# Nanobody variants against a protein adenylyltransferase

The target is a protein adenylyltransferase.

Target sequence: MSRDIAQVVREKREEILRISASHGAHNGRVFGSVARGEAGPDSDVDFLVDMGPEHSPWFPGGLLMDLQDLLGCQVDILTEDALHWYIRDRVLEEAVPL

Starting nanobody, numbered sequentially along the chain: DVQLVESGGGLVQPGGSLRLSCAASGFTDLIIGQGWFRQAPGKEREFIGAINVADLTKYYAVSEKGRFTISRDNSKNTLYLQMNSLRPEDTAVYYCAALVFNPLTGRVSLYWGQGTLVTVSS

All structures and binding changes described here are computed predictions, not laboratory measurements.

## Val108→Leu + Leu110→Glu

Swapping both Val108 and Leu110 in the binder's CDR3 is predicted to impair binding, so the starting design remains the baseline. In that design, Val108 rests against target Pro60 and forms a backbone hydrogen bond with target Ile77, while Leu110 lies against target Leu64 and Met65. The mutant cannot be placed reliably. A charged glutamate probably suits this hydrophobic surface poorly, but the pair does not isolate its effect.

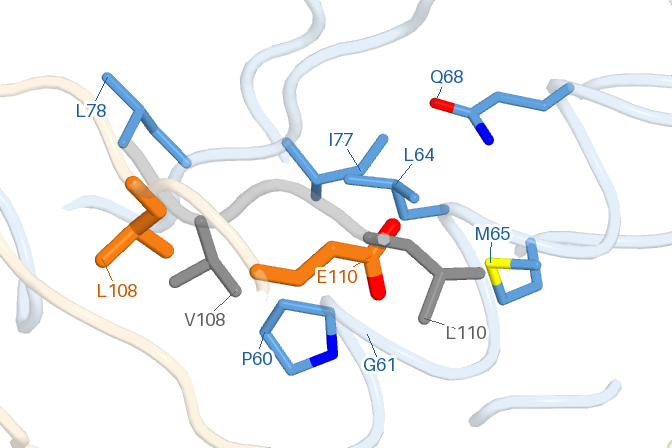
Val108→Leu + Leu110→Glu near target Pro60, Leu64 and Met65, with old side chains gray, new ones orange and target residues blue. Only one of the repeated predictions is pictured each time, with dashes for its possible hydrogen bonds; some don't hold up in repeat predictions, and the text doesn't count them.

## Gly106→Met

Gly106→Met, also in CDR3, is predicted to impair binding and is dropped. The glycine only grazes target Ile77, Leu78 and Ala82. With no dependable structure for the methionine mutant, the cause is unclear.

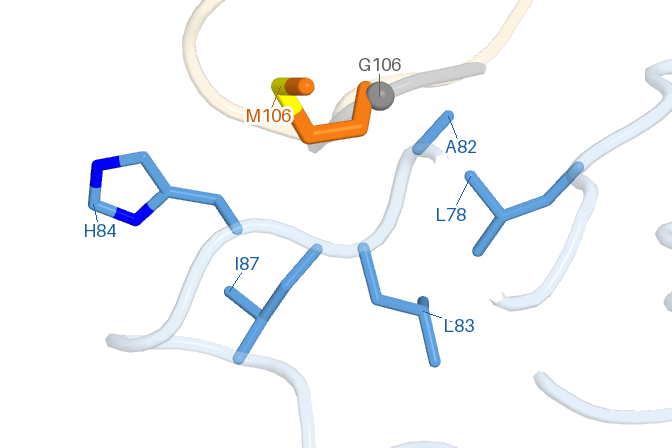
Gly106→Met beside target Leu78, Ala82 and His84.

## Val108→Leu

On its own, Val108→Leu is predicted to impair binding, so valine stays. The mutant's placement is uncertain. Since the backbone here bonds directly to target Ile77, a longer side chain may not fit beside target Pro60 without disturbing that pairing.

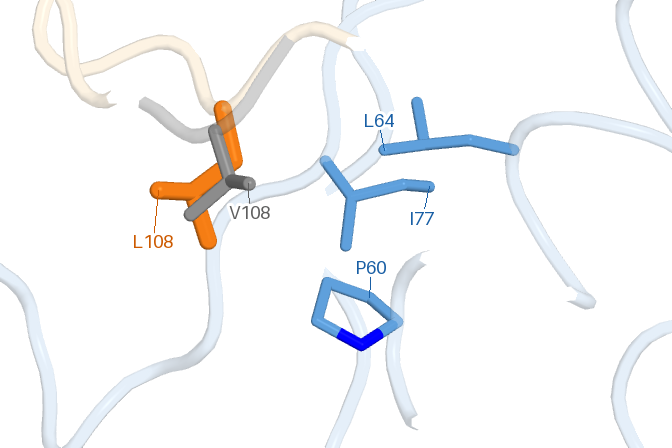
Val108→Leu laid onto the baseline's pose, near target Pro60, Leu64 and Ile77.

## Ser109→Arg

Predicted binding is essentially unchanged by Ser109→Arg, and the baseline keeps serine. This CDR3 serine hydrogen-bonds to target Asp76, whereas arginine forms salt bridges with target Asp44 and Asp76 and leans on Gln74. The charges are complementary, but the cost of stripping water from them may offset the gain.

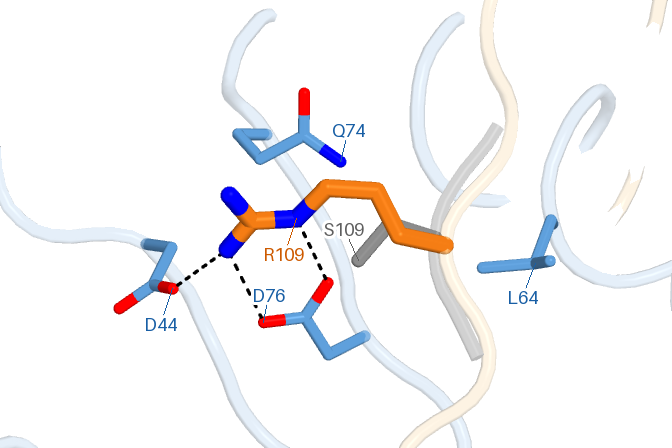
Ser109→Arg with target Asp44, Gln74 and Asp76.

## Gln34→Ile + Arg107→Trp

Together, Gln34→Ile + Arg107→Trp are predicted to impair binding, and neither is kept. In the baseline, CDR1's Gln34 brushes target Trp58, while CDR3's Arg107 contacts target Phe31 and Asp76 and forms a salt bridge with Asp46. No trustworthy complex emerges for the mutant. Tryptophan is bulky and cannot form that bridge, but either swap could be responsible.

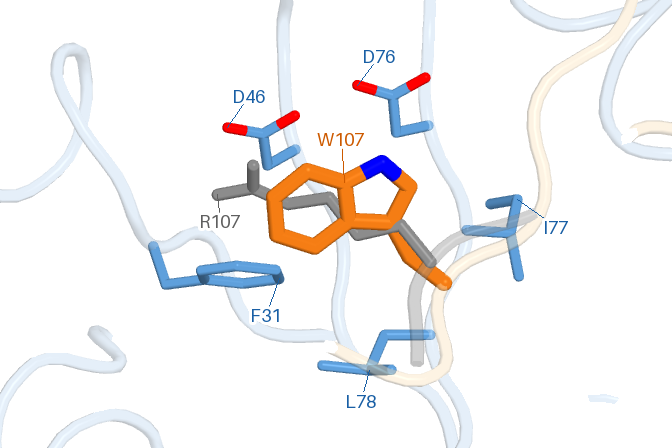
Arg107→Trp near target Phe31, Asp46 and Asp76.

## Gly106→Tyr

Gly106→Tyr makes little difference to predicted binding, so glycine remains. The ring settles against target Ala82 and His84, where glycine offers hardly any contact. Because tyrosine is tolerated, size alone seems unlikely to explain the methionine result.

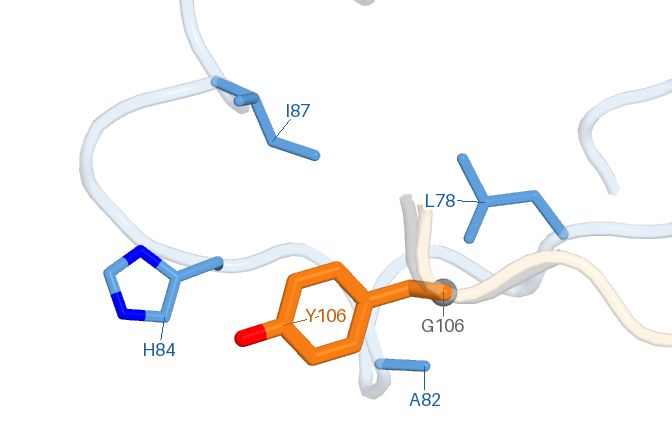
Gly106→Tyr beside target Ala82 and His84.

## Gly33→Trp

In CDR1, Gly33→Trp is predicted to improve binding, and this mutant becomes the baseline. Glycine scarcely reaches target Trp58, whereas tryptophan lies against both Pro57 and Trp58. Binder Tyr59 also gains contact with target Ser56 and Trp58, although binder Arg45 loses its salt bridge to target Asp69. The broad indole ring plausibly helps by covering nonpolar surface that glycine leaves exposed.

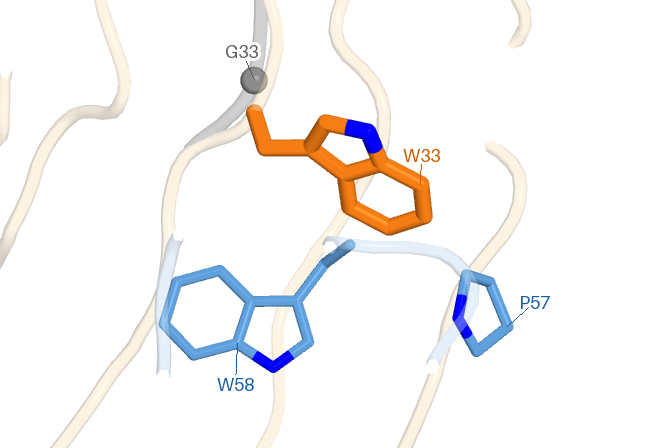
Gly33→Trp with target Pro57 and Trp58.

## Arg107→Ala + Leu110→Ile

The double swap Arg107→Ala + Leu110→Ile is predicted to improve binding and is carried forward. Position 107 gives up target Phe31, Asp76 and the Asp46 salt bridge, and its new methyl group meets target Leu78. Ile110 retains the contact with target Leu64 and a backbone hydrogen bond to Gln74, but loses Met65. Neither swap can be credited separately, though the salt bridge is evidently dispensable in this combination.

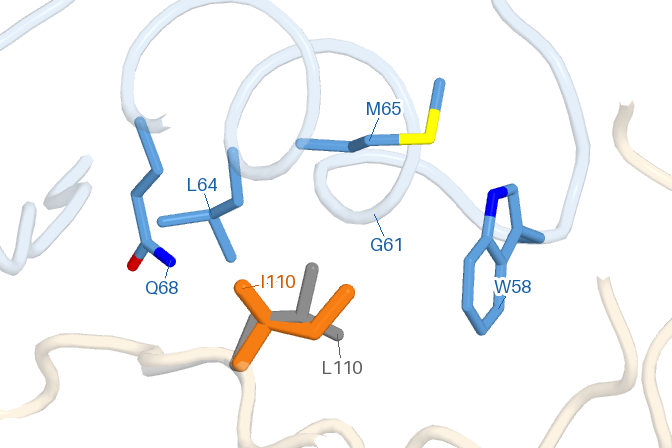
Leu110→Ile near target Leu64, Met65 and Gln68.

## Ser109→Arg on the updated baseline

This time Ser109→Arg is predicted to improve binding, and it joins the baseline. Arginine again replaces serine's hydrogen bond with salt bridges to target Asp44 and Asp76 and contact with Gln74. In addition, binder Thr105 gains a backbone hydrogen bond with target His84.

Arginine's partners are the same as before, so the difference probably lies in context. One possibility is that removing Arg107 ends competition between neighbouring positive charges around target Asp76, although positions 33 and 110 have also changed.

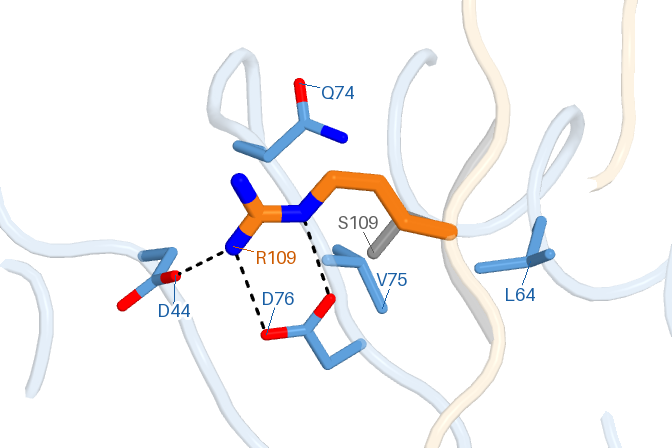
Ser109→Arg among target Asp44, Gln74, Val75 and Asp76.

## Phe101→Arg

Phe101→Arg in CDR3 is predicted to improve binding and is adopted. Phenylalanine has no consistent target contact, and arginine only skims target Ala82. Meanwhile, the backbone bond between binder Thr105 and target His84 disappears. These contacts do not explain the gain.

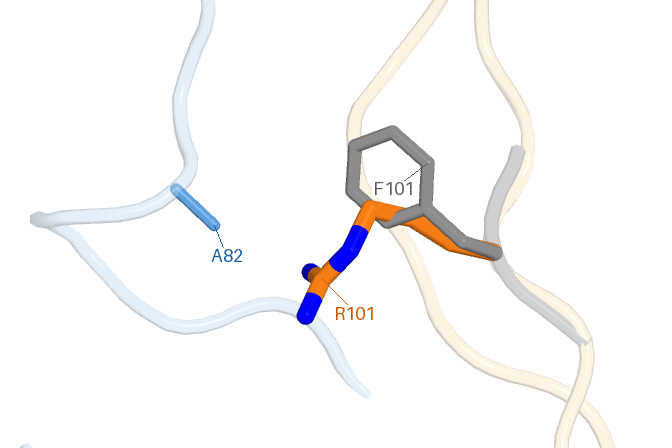
Phe101→Arg near target Ala82.

## Val108→Thr

With Val108→Thr, predicted binding holds level, and the baseline stands. Threonine preserves the contacts with target Pro60 and Leu64 and the backbone bond to Ile77, while binder Arg45 gains contact with target Met65. Unlike leucine, threonine shares valine's size and branching, which suggests that shape matters more here than strict hydrophobicity.

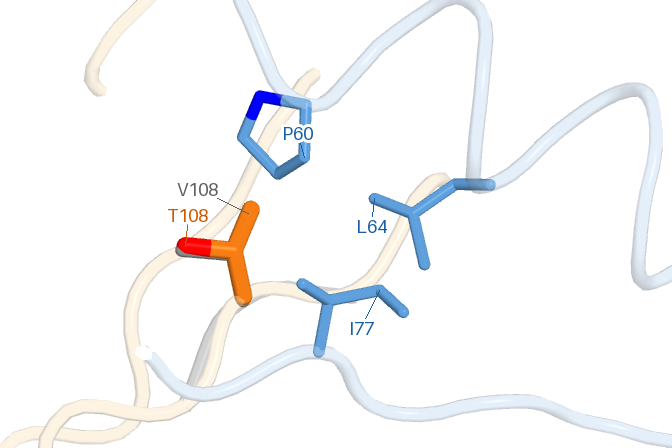
Val108→Thr with target Pro60, Leu64 and Ile77.

## Leu99→His + Arg109→Tyr

Leu99→His + Arg109→Tyr is predicted to impair binding severely and is discarded. In the baseline, CDR3's Leu99 sits against target Trp58 and Gly61, and Arg109 bridges target Asp44 and Asp76. The mutant has no reliable binding geometry. It puts a polar ring at a hydrophobic contact and removes a complementary charge, and either or both may contribute.

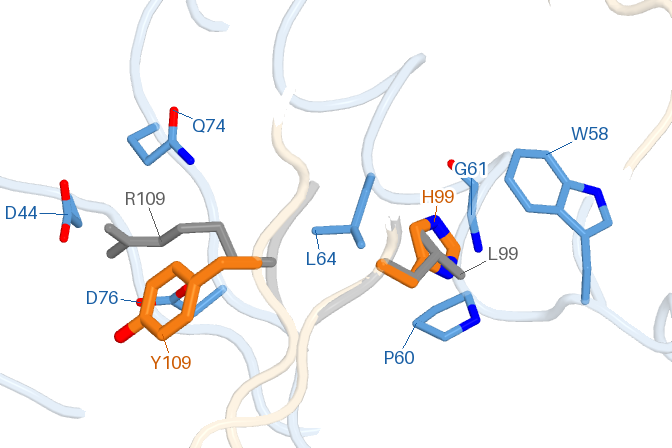
Leu99→His + Arg109→Tyr laid onto the baseline's pose, near target Asp44, Trp58, Gly61 and Asp76.

## Trp33→His + Thr105→Gln

No clear change in binding is predicted for Trp33→His + Thr105→Gln, so neither is retained. His33 keeps contact with target Trp58 but loses Pro57, and Gln105 meets target Ile87 as threonine does. Elsewhere, binder Ala97 and Ile110 gain target Trp58 and Met65, respectively, while binder Tyr59 loses target Ser56. A smaller ring may suffice at 33, unless the swaps offset each other.

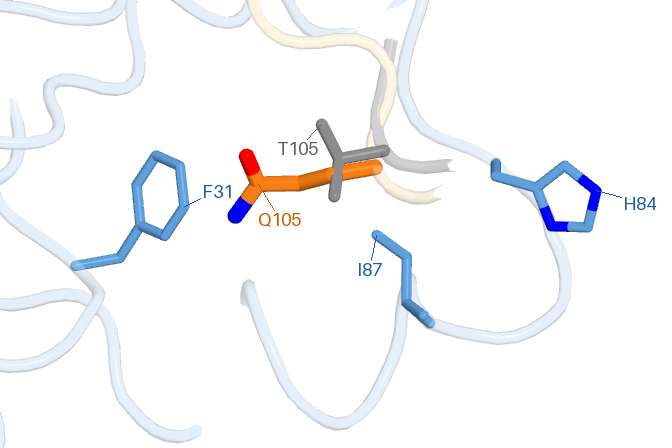
Thr105→Gln near target Phe31, His84 and Ile87.

## Thr105→Ser

Thr105→Ser leaves predicted binding about the same, and threonine stays. Without the methyl group, the contact with target Ile87 fades to light touches there and at Leu78 and Ala82 through His84. Close packing against Ile87 therefore seems to contribute little.

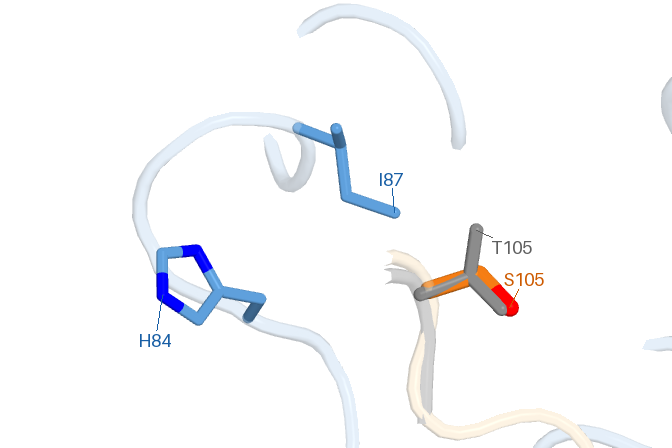
Thr105→Ser beside target His84 and Ile87.

## Leu99→Gln

The single swap Leu99→Gln is predicted to impair binding, so leucine is retained. Glutamine still contacts target Trp58 and Gly61 and adds a hydrogen bond to the Trp58 backbone, while binder Arg109 gains packing against target Asp76. The new bond probably fails to repay the cost of burying a polar amide.

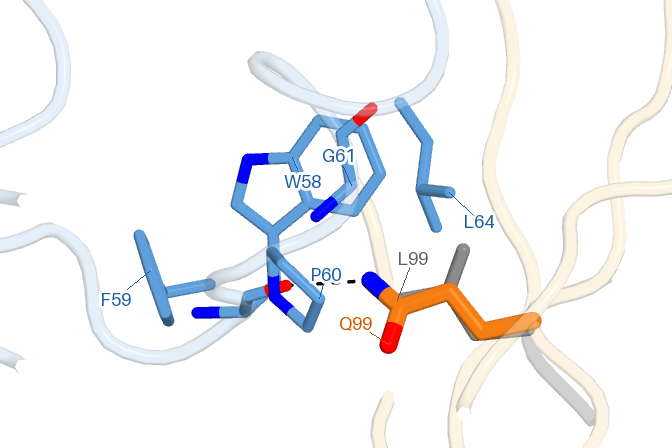
Leu99→Gln with target Trp58, Pro60 and Gly61.

## Gly106→Ser

Gly106→Ser is predicted to be roughly neutral for binding and is not kept. Where glycine makes only glancing contact, serine rests on target Ala82 and hydrogen-bonds to its backbone. Binder Ala107 loses target Leu78, however, which may cancel any benefit.

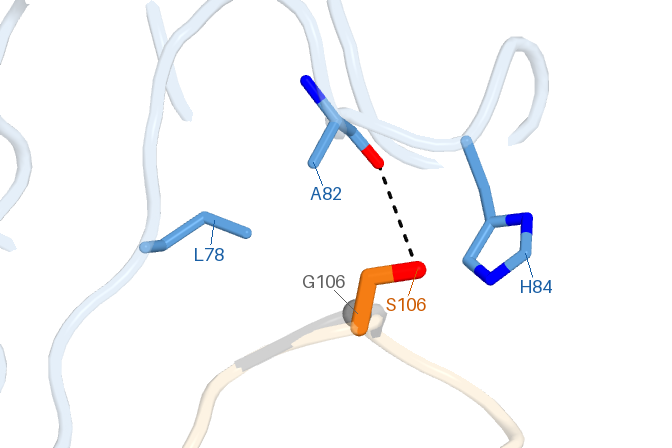
Gly106→Ser near target Leu78, Ala82 and His84.

## The resulting design

The best design carries Gly33→Trp + Phe101→Arg + Arg107→Ala + Ser109→Arg + Leu110→Ile. Together these swaps are predicted to improve binding greatly over the start, and the interface is modelled with confidence.

Final sequence: DVQLVESGGGLVQPGGSLRLSCAASGFTDLIIWQGWFRQAPGKEREFIGAINVADLTKYYAVSEKGRFTISRDNSKNTLYLQMNSLRPEDTAVYYCAALVRNPLTGAVRIYWGQGTLVTVSS

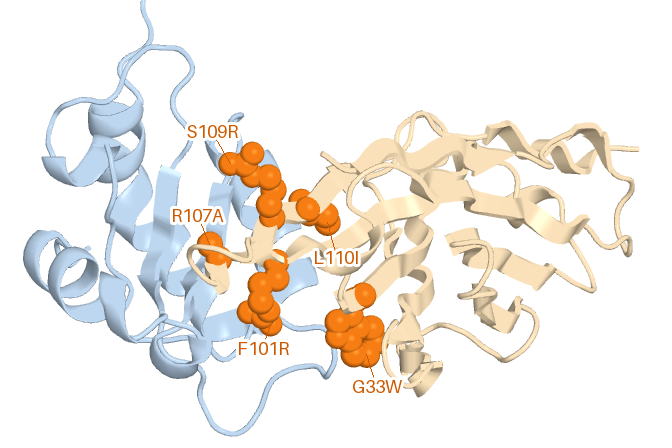
The whole final complex, with the target pale blue, the binder pale orange and side chains that differ from the start as orange spheres.

## What this target wants from a binder

The predictions favor aromatic and nonpolar cover around target Trp58, supplied by binder Trp33, Phe37, Phe47, Ala50, Tyr59 and Leu99. Position 33 benefits from a ring, and 99 prefers a hydrophobic side chain. Nearby, binder Ile110 meets target Leu64, while binder Phe37 and Trp112 cover target Met65.

Along CDR3, they favor compact valine or threonine at 108, with its backbone paired to target Ile77. Arginine at 109, facing target Asp44 and Asp76, helps once binder Trp33, Ala107 and Ile110 are present. Binder Arg101 is also favored, for unclear reasons, while positions 105 and 106 accept several swaps without gain.

The predictions argue against leucine at 108, methionine at 106 and glutamine at 99. Glutamate at 110, isoleucine at 34, tryptophan at 107, histidine at 99 and tyrosine at 109 are suspect too, but appear only in paired swaps.